A lone tyrosine is the only aromatic residue in the site we are looking at. Around it, two helical stretches present leucines, isoleucines and valines, bordered by charged side chains. The target is subunit G of the V-type proton ATPase, from Pentapetalae.

The target sequence: METNRHQRQKGGIQLLLAAEQESKQIVNAAKSAKLARLKQAKEELETEVAEYRAQMELEFQQKVTESNRDSGANAKRLEQETGEKIDRLKMEAGKILQDVNLILLKDVITVKV

The starting design, a three-helix minibinder of 66 residues: SMSKEEIIKKSVESMKSILDELEKQGKLSKKLVKELKEILDESEKSNEEEIAEVLIIIAKIILEIL

Predicted starting complex, target first:
């Protein structure tokens, strides 16, 4: 009977649509969980940055109080090498930011900068 | 001329290298570096938009601490 075959095909289509909707909900939930983990990691990172800056400020005040501006050549050399490593890390992070921002803007109509 | 996939792959590798160096300098904890690497790996497997957003967020925060 055509009616029975038609109803089975319609029921099969409804099952496929329901499965597609459930799959979409699962993907959205997983994406939300990853974003929540990222938000928490961002907050932890911001906390560590604040603690690092506070420690650096404390060390600076101690050096000023001790009047050790002309510490030995080894200390001065170490400060220069650390600064060069930090500058390299800044350039590498900046390149990531630039390259990846261009990827996100590729499919959007924007004013060229 | 690099494709999107190549740029993302190299950016993830470079970010992991930056995180390792910041851990060695004592600016980031070992626990946080491990967690950020796991987020990077999971996001890279997901889709290009998600990994790109993650890379941007982490890069901006790193630039603030440097």
């Amino acid at each position: 009977m055509e009616t029975n075959r038609h109803q089975r095909q319609k029921g099969g289509i409804q099952l496929l649509l329901a499965a597609e909707q459930e799959s979409k909900q699962i993907v959205n939930a997983a994406k939300s969980a990853k974003l929540a983990r990222l938000k928490q990691a961002k907050e932890e990172l911001e906390t560590e940055v604040a603690e690092y800056r506070a420690q650096m400020e404390l060390e600076f005040q101690q050096k000023v109080t001790e009047s050790n501006r002309d510490s030995g050549a080894n200390a001065k050399r170490l400060e220069q090498e650390t600064g060069e490593k930090i500058d390299r890390l800044k350039m590498e992070a900046g390149k990531i930011l630039q390259d990846v921002n261009l990827i996100l803007l590729k499919d959007v109509i924007t004013v060229k900068v | 001329s690099m494709s999107k996939e190549e740029i993302i792959k190299k950016s993830v590798e470079s970010m992991k290298s930056i995180l390792d160096e910041l851990e060695k300098q004592g600016k980031l904890s070992k626990k946080l570096v491990k967690e950020l690497k796991e987020i990077l790996d999971e996001s890279e497997k997901s889709n290009e938009e998600e990994i790109a957003e993650v890379l941007i967020i982490i890069a901006k925060i790193i630039l603030e601490i440097l």

All structures and effects on binding here come from computation and have not been tested experimentally.

The binder's first helix lies along target L89 to I103, its second faces target R37 to E48, and its third touches both stretches. The tyrosine, target Y52, meets binder K27. Each variant changes the binder and is compared with the incumbent, the best design so far.

## Variant 1

E35->T/I65->L is expected to be a stronger binder, and becomes the incumbent. Binder E35 sits near target E44, so the neutral threonine probably relieves a repulsion. On the third helix, the leucine keeps the contact with target V49 and also reaches Y52. Either change, or both, could be responsible.

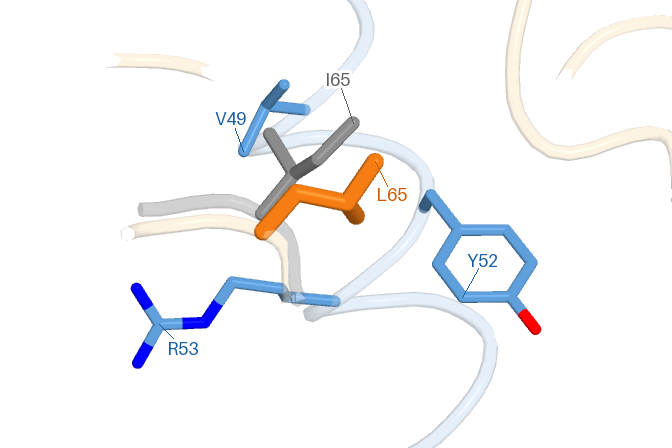
I65->L beside target V49, Y52 and R53, with the old side chain gray, the new one orange and the target's residues blue. These views use one predicted model apiece and draw its polar contacts as dashes; a bond that most other predictions lack is treated as absent in the text.

## Variant 2

I18->L/E42->Q is computed to be unfavorable. On the first helix, leucine retains target L89 and A93 but loses E92. On the second, glutamine reduces a salt bridge with target R37 to a hydrogen bond, plausibly a poorer match for arginine. The incumbent stays.

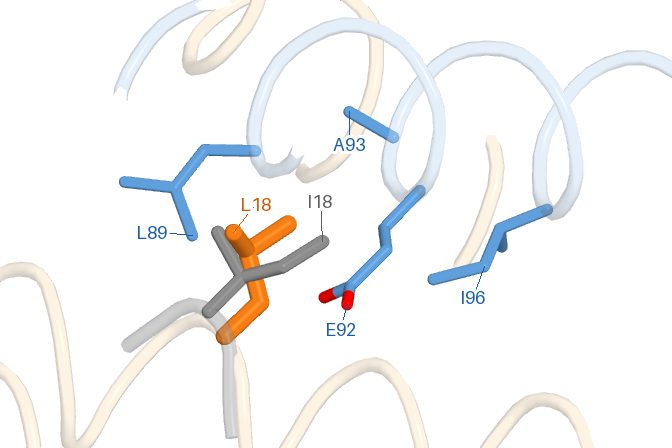
I18->L with target L89, E92, A93 and I96.

## Variant 3

With V12->G/S46->E/I56->L/L66->F, we expect a weaker binder. The new glutamate forms a salt bridge with target K34, and position 56 keeps its partners. However, the terminal phenylalanine gives up target I86 and L89, holding only K90. Glycine 12, with no lasting target contact, may also loosen the first helix.

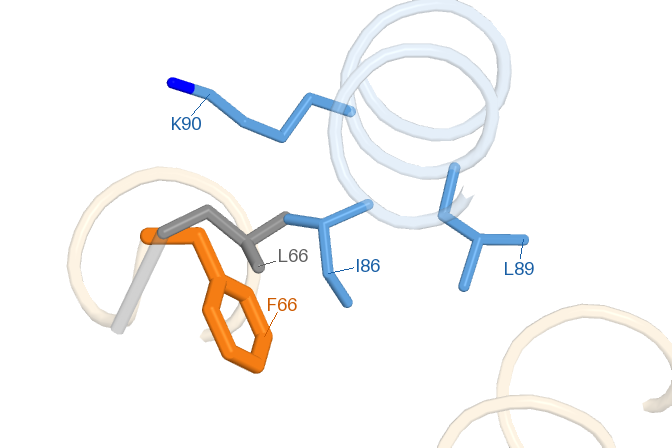
L66->F with target I86, L89 and K90.

## Variant 4

I7->M/S11->T/I56->L/I57->M is predicted to be tolerated, with no clear gain, so the incumbent remains. Methionine 7 trades target D99 for L102, while binder positions 11 and 57 keep target I96 and K42, respectively. Leucine 56 loses target L97 but holds V100. These conservative swaps largely preserve the packing.

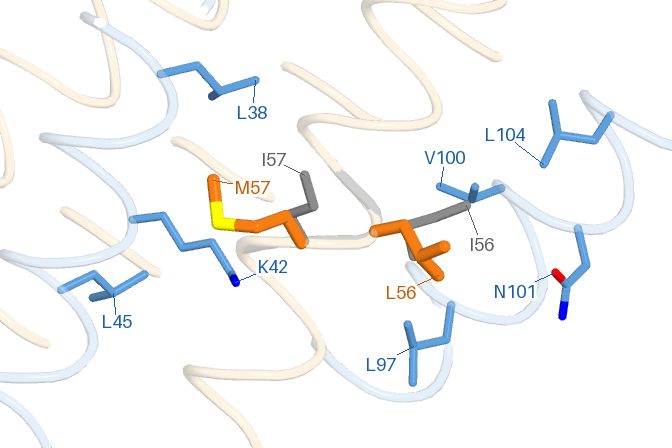
I56->L/I57->M with target L38, K42, L97 and V100 among the residues drawn.

## Variant 5

The single change L63->M is predicted to be advantageous and is carried forward. Near the end of the third helix, leucine rests on target K90 and A93, whereas methionine reaches G94 and L97. Its long, flexible chain may suit the shallow surface over the glycine, although contacts also shift elsewhere.

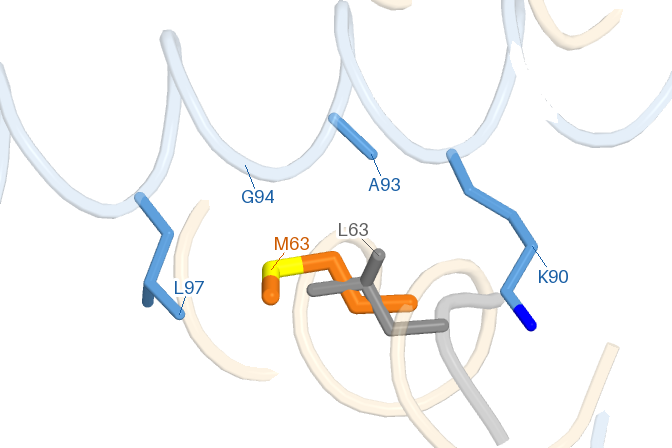
L63->M with target K90, A93, G94 and L97.

## Variant 6

A weaker binder is expected from K27->W/I56->N/I57->Y/M63->E. The tryptophan, in the first loop, adds contacts with target T82 and L89, and the tyrosine keeps target L38 and K42. But asparagine exchanges packing on target V100 for a hydrogen bond to N101, and glutamate only grazes the methionine's former partners. Polar groups on this hydrophobic stretch may outweigh the gains.

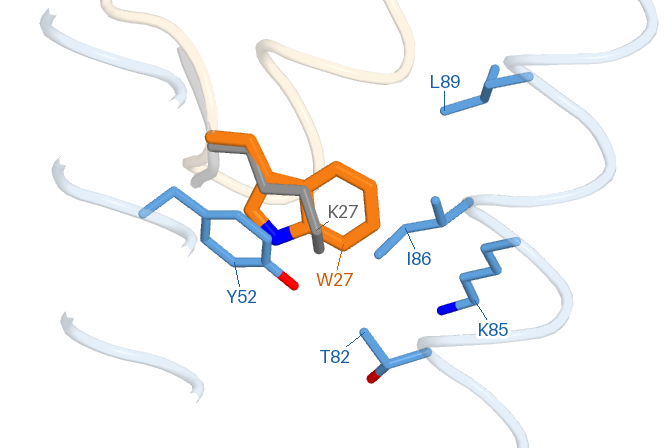
K27->W with target Y52, T82, K85, I86 and L89.

## Variant 7

S29->D/E42->F/E50->R/M63->L is predicted to be severely damaging. No reliable complex emerges, so we can reason only from the old contacts. Binder S29 hydrogen-bonds to target E48, which aspartate would probably repel. The two glutamates being replaced form salt bridges with target R37 and K34, which neither replacement can reproduce.

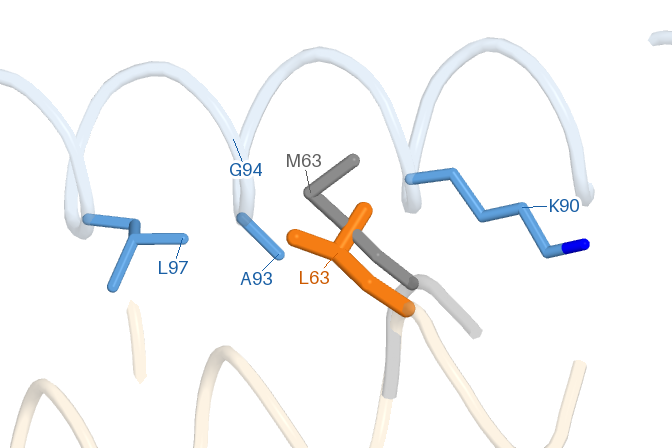
M63->L with target K90, A93, G94 and L97.

## Variant 8

On its own, L32->D is computed to be unfavorable. This second-helix leucine lies against target E44, L45 and E48. Aspartate loses that packing and puts a negative charge beside two glutamates, and binder S29 loses its hydrogen bonds to target E48. Both effects probably contribute.

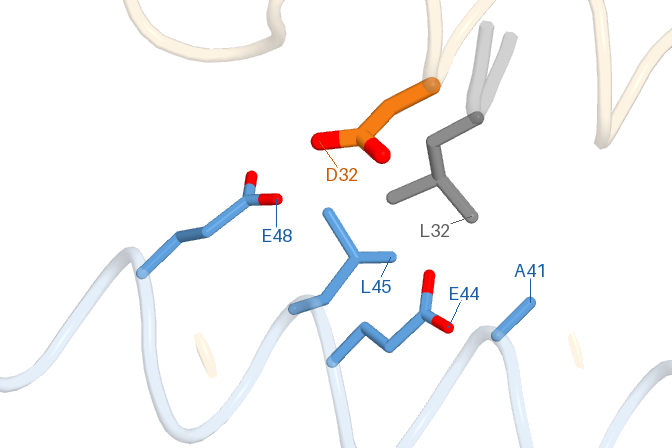
L32->D with target A41, E44, L45 and E48.

## Variant 9

We expect L32->A/M63->L/E64->Q/L65->I to be a much weaker binder. Alanine reaches only target L45, and binder L28 loses its contact with that residue. Positions 63 and 65 revert to their starting side chains, while glutamine 64 gains a backbone hydrogen bond to target R53. Thinner packing around target L45 is a plausible cause, though it is not isolated.

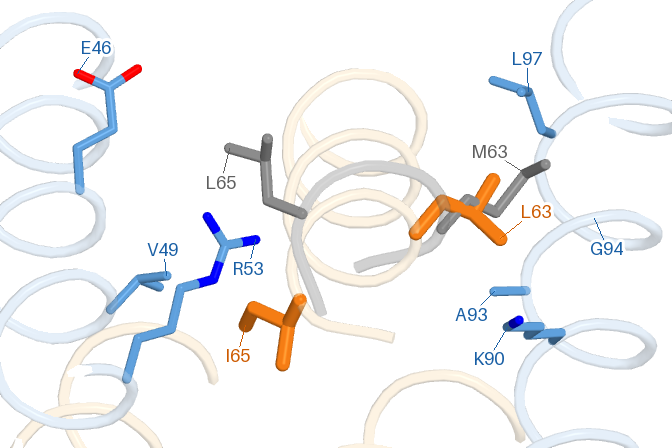
M63->L/L65->I with target V49, R53, K90, A93, G94 and L97 among the residues drawn.

## Variant 10

S17->R/I39->E/S46->E/A59->G is predicted to be damaging. Arginine 17 and glutamate 39 make new salt bridges with target E92 and R37, respectively, while position 46 still only brushes target K34. Glycine gives up alanine's packing on target A93 and L97, and binder K27 leaves target Y52. The added charge pairs apparently fail to offset the losses.

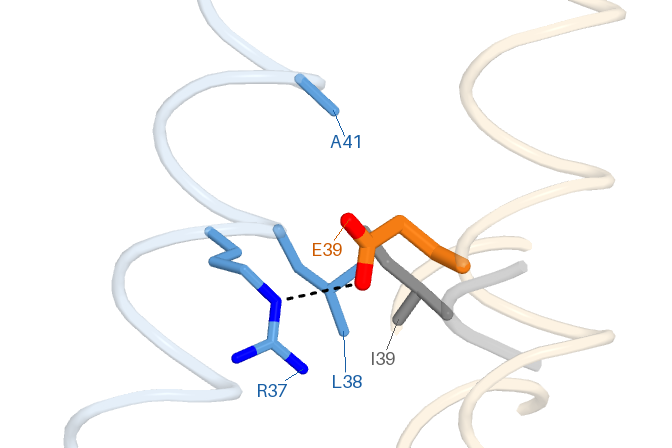
I39->E with target R37, L38 and A41.

## Variant 11

For L22->F/S29->N/L36->K/L66->Q, the computed effect is unfavorable. Phenylalanine adds target I86, and lysine pairs with target E48, but asparagine loses serine's hydrogen bonds to that glutamate. The terminal glutamine leaves target V49, Y52, I86 and K90 for M56. The binder shifts, perhaps because two anchoring points are lost together.

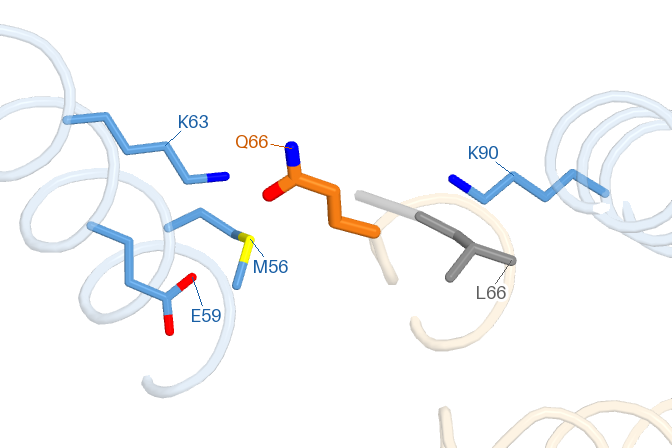
L66->Q, with the old binder laid onto the new pose, beside target M56, E59, K63 and K90.

## Variant 12

I8->V/L55->I/I56->A/K60->T is expected to be a weaker binder. Position 8 remains marginal at target I103. On the third helix, isoleucine 55 loses target I96, alanine 56 scarcely reaches L97 and V100, and threonine 60 retreats from L97. Together they probably leave this hydrophobic patch underfilled.

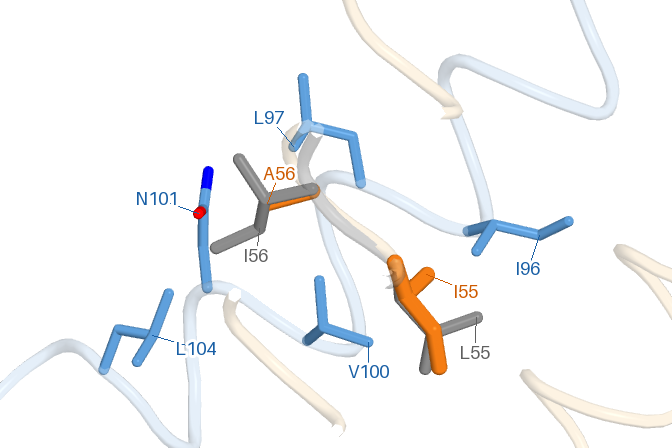
L55->I/I56->A with target I96, L97, V100, N101 and L104.

## Variant 13

L66->W alone is predicted to be highly damaging. In the incumbent, the terminal leucine spans both target stretches, touching V49, Y52, I86 and K90. Tryptophan keeps packing only on V49 and I86, and its backbone hydrogen bond moves from target R53 to K90. The space seems to suit leucine better than a broad, rigid ring.

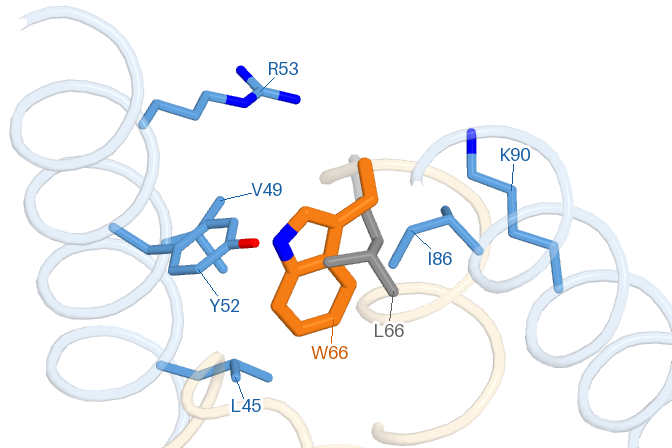
L66->W with target L45, V49, Y52, R53, I86 and K90.

## Variant 14

I62->A is computed to be strongly unfavorable, and the complex can no longer be placed reliably. This third-helix isoleucine touches target A93, which hardly explains so large an effect. It may also support the binder's own core.

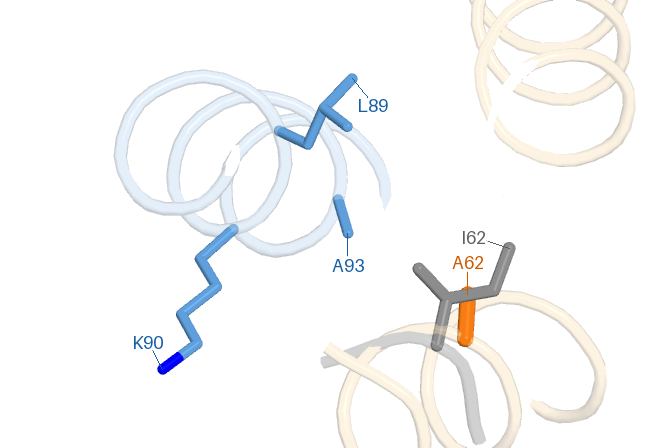
I62->A with target L89, K90 and A93.

## Variant 15

A much weaker binder is expected from L28->P. Proline still touches target L45, as leucine does, so the local contact does not explain the result. Its constrained backbone may distort the first loop, and neighboring binder K27 does lose target I86.

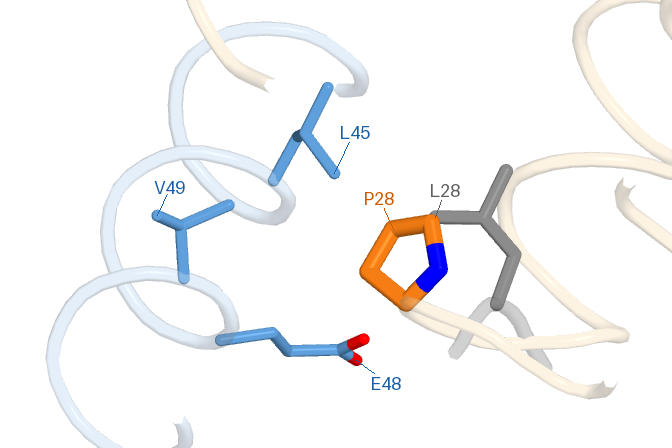
L28->P with target L45, E48 and V49.

## Variant 16

E49->P/I56->L/I58->F/A59->G is predicted to be advantageous and becomes the incumbent. In the second loop, a glutamate with no stable target contact gives way to a proline resting on target K34, L35 and L38. Phenylalanine 58 also reaches target L38, where isoleucine only grazes L45. Leucine 56 loses target L97, and glycine 59 withdraws from A93 and L97. The new packing around target L38 is a plausible source of the gain, but no single change can claim it.

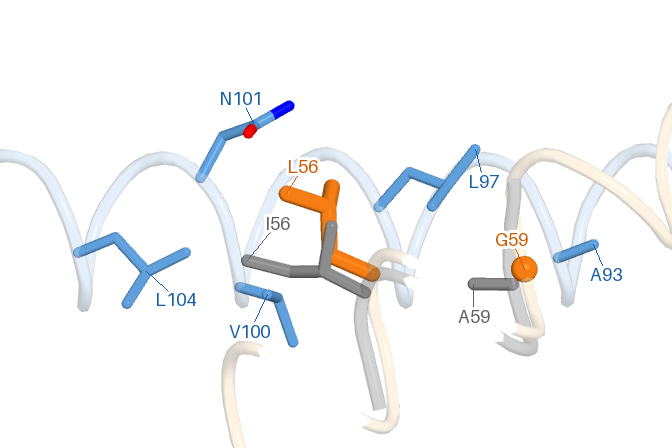
I56->L/A59->G with target A93, L97, V100, N101 and L104.

## Variant 17

L32->H/I39->E/L55->M/E64->D is computed to be very unfavorable, and yields no dependable complex. In the incumbent, binder L32 covers target L45, I39 meets target R37 and L38, and L55 rests on target I96 and V100. Position 64 makes little contact. Making two hydrophobic contacts polar may be the main cost.

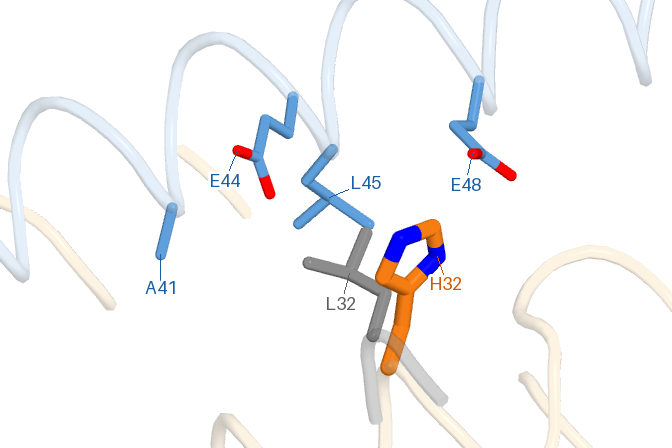
L32->H with target A41, E44, L45 and E48.

## Variant 18

L32->Y/L66->V is expected to be a far weaker binder, again without a trustworthy arrangement. Tyrosine may crowd the leucine's place against target E44, L45 and E48, while valine may be too short to reach target I86, L89 and K90. We cannot separate the two effects.

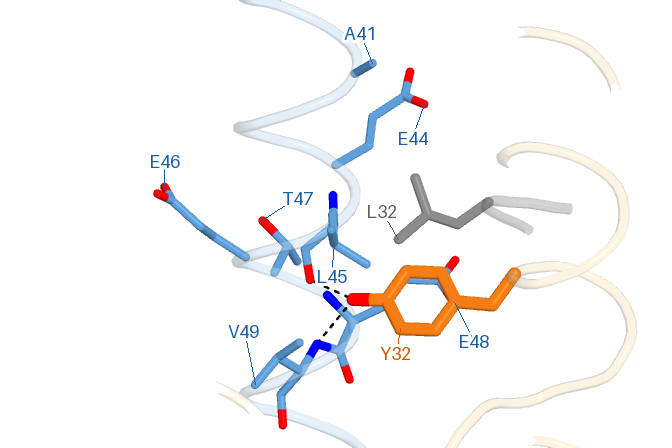
L32->Y with target E44, L45 and E48 among the residues drawn.

## The resulting design

The best design is variant 16, which carries E35->T/E49->P/I56->L/I58->F/A59->G/L63->M/I65->L. Its interface is modeled with confidence, and it is expected to be a much stronger binder than the starting design.

Its sequence: SMSKEEIIKKSVESMKSILDELEKQGKLSKKLVKTLKEILDESEKSNEPEIAEVLLIFGKIIMELL

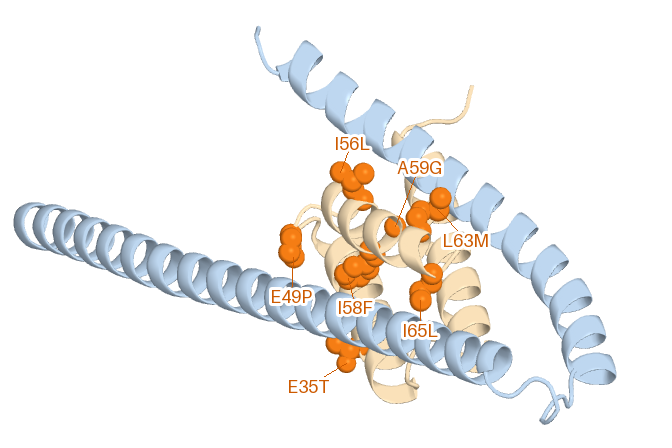
The final complex, with the target pale blue, the binder pale orange and side chains that differ from the start as orange spheres.

## What this target wants

The predictions favor hydrophobic side chains of well-matched size along both target stretches. On one side, binder L28 and L32 cover target L45, L65 meets target V49 and Y52, and I39, P49 and F58 gather around target L38. On the other, binder I18 lies against target L89 and A93, and L55 and L56 cover target V100. Methionine is preferred to leucine at binder position 63. Every variant that replaces binder L32 or L66 is predicted to be a weaker binder, and single changes also argue for keeping L28 and I62.

At the polar edges, the models favor retaining binder S29 for hydrogen bonds to target E48 and binder E42 for its salt bridge to target R37, although neither is tested alone. They disfavor negative charge beside target E44 and E48, a bulky ring at the binder's last position, proline at binder position 28, and combinations that shorten or polarize the side chains facing target L97 and V100. Extra salt bridges do not appear to make up for lost packing.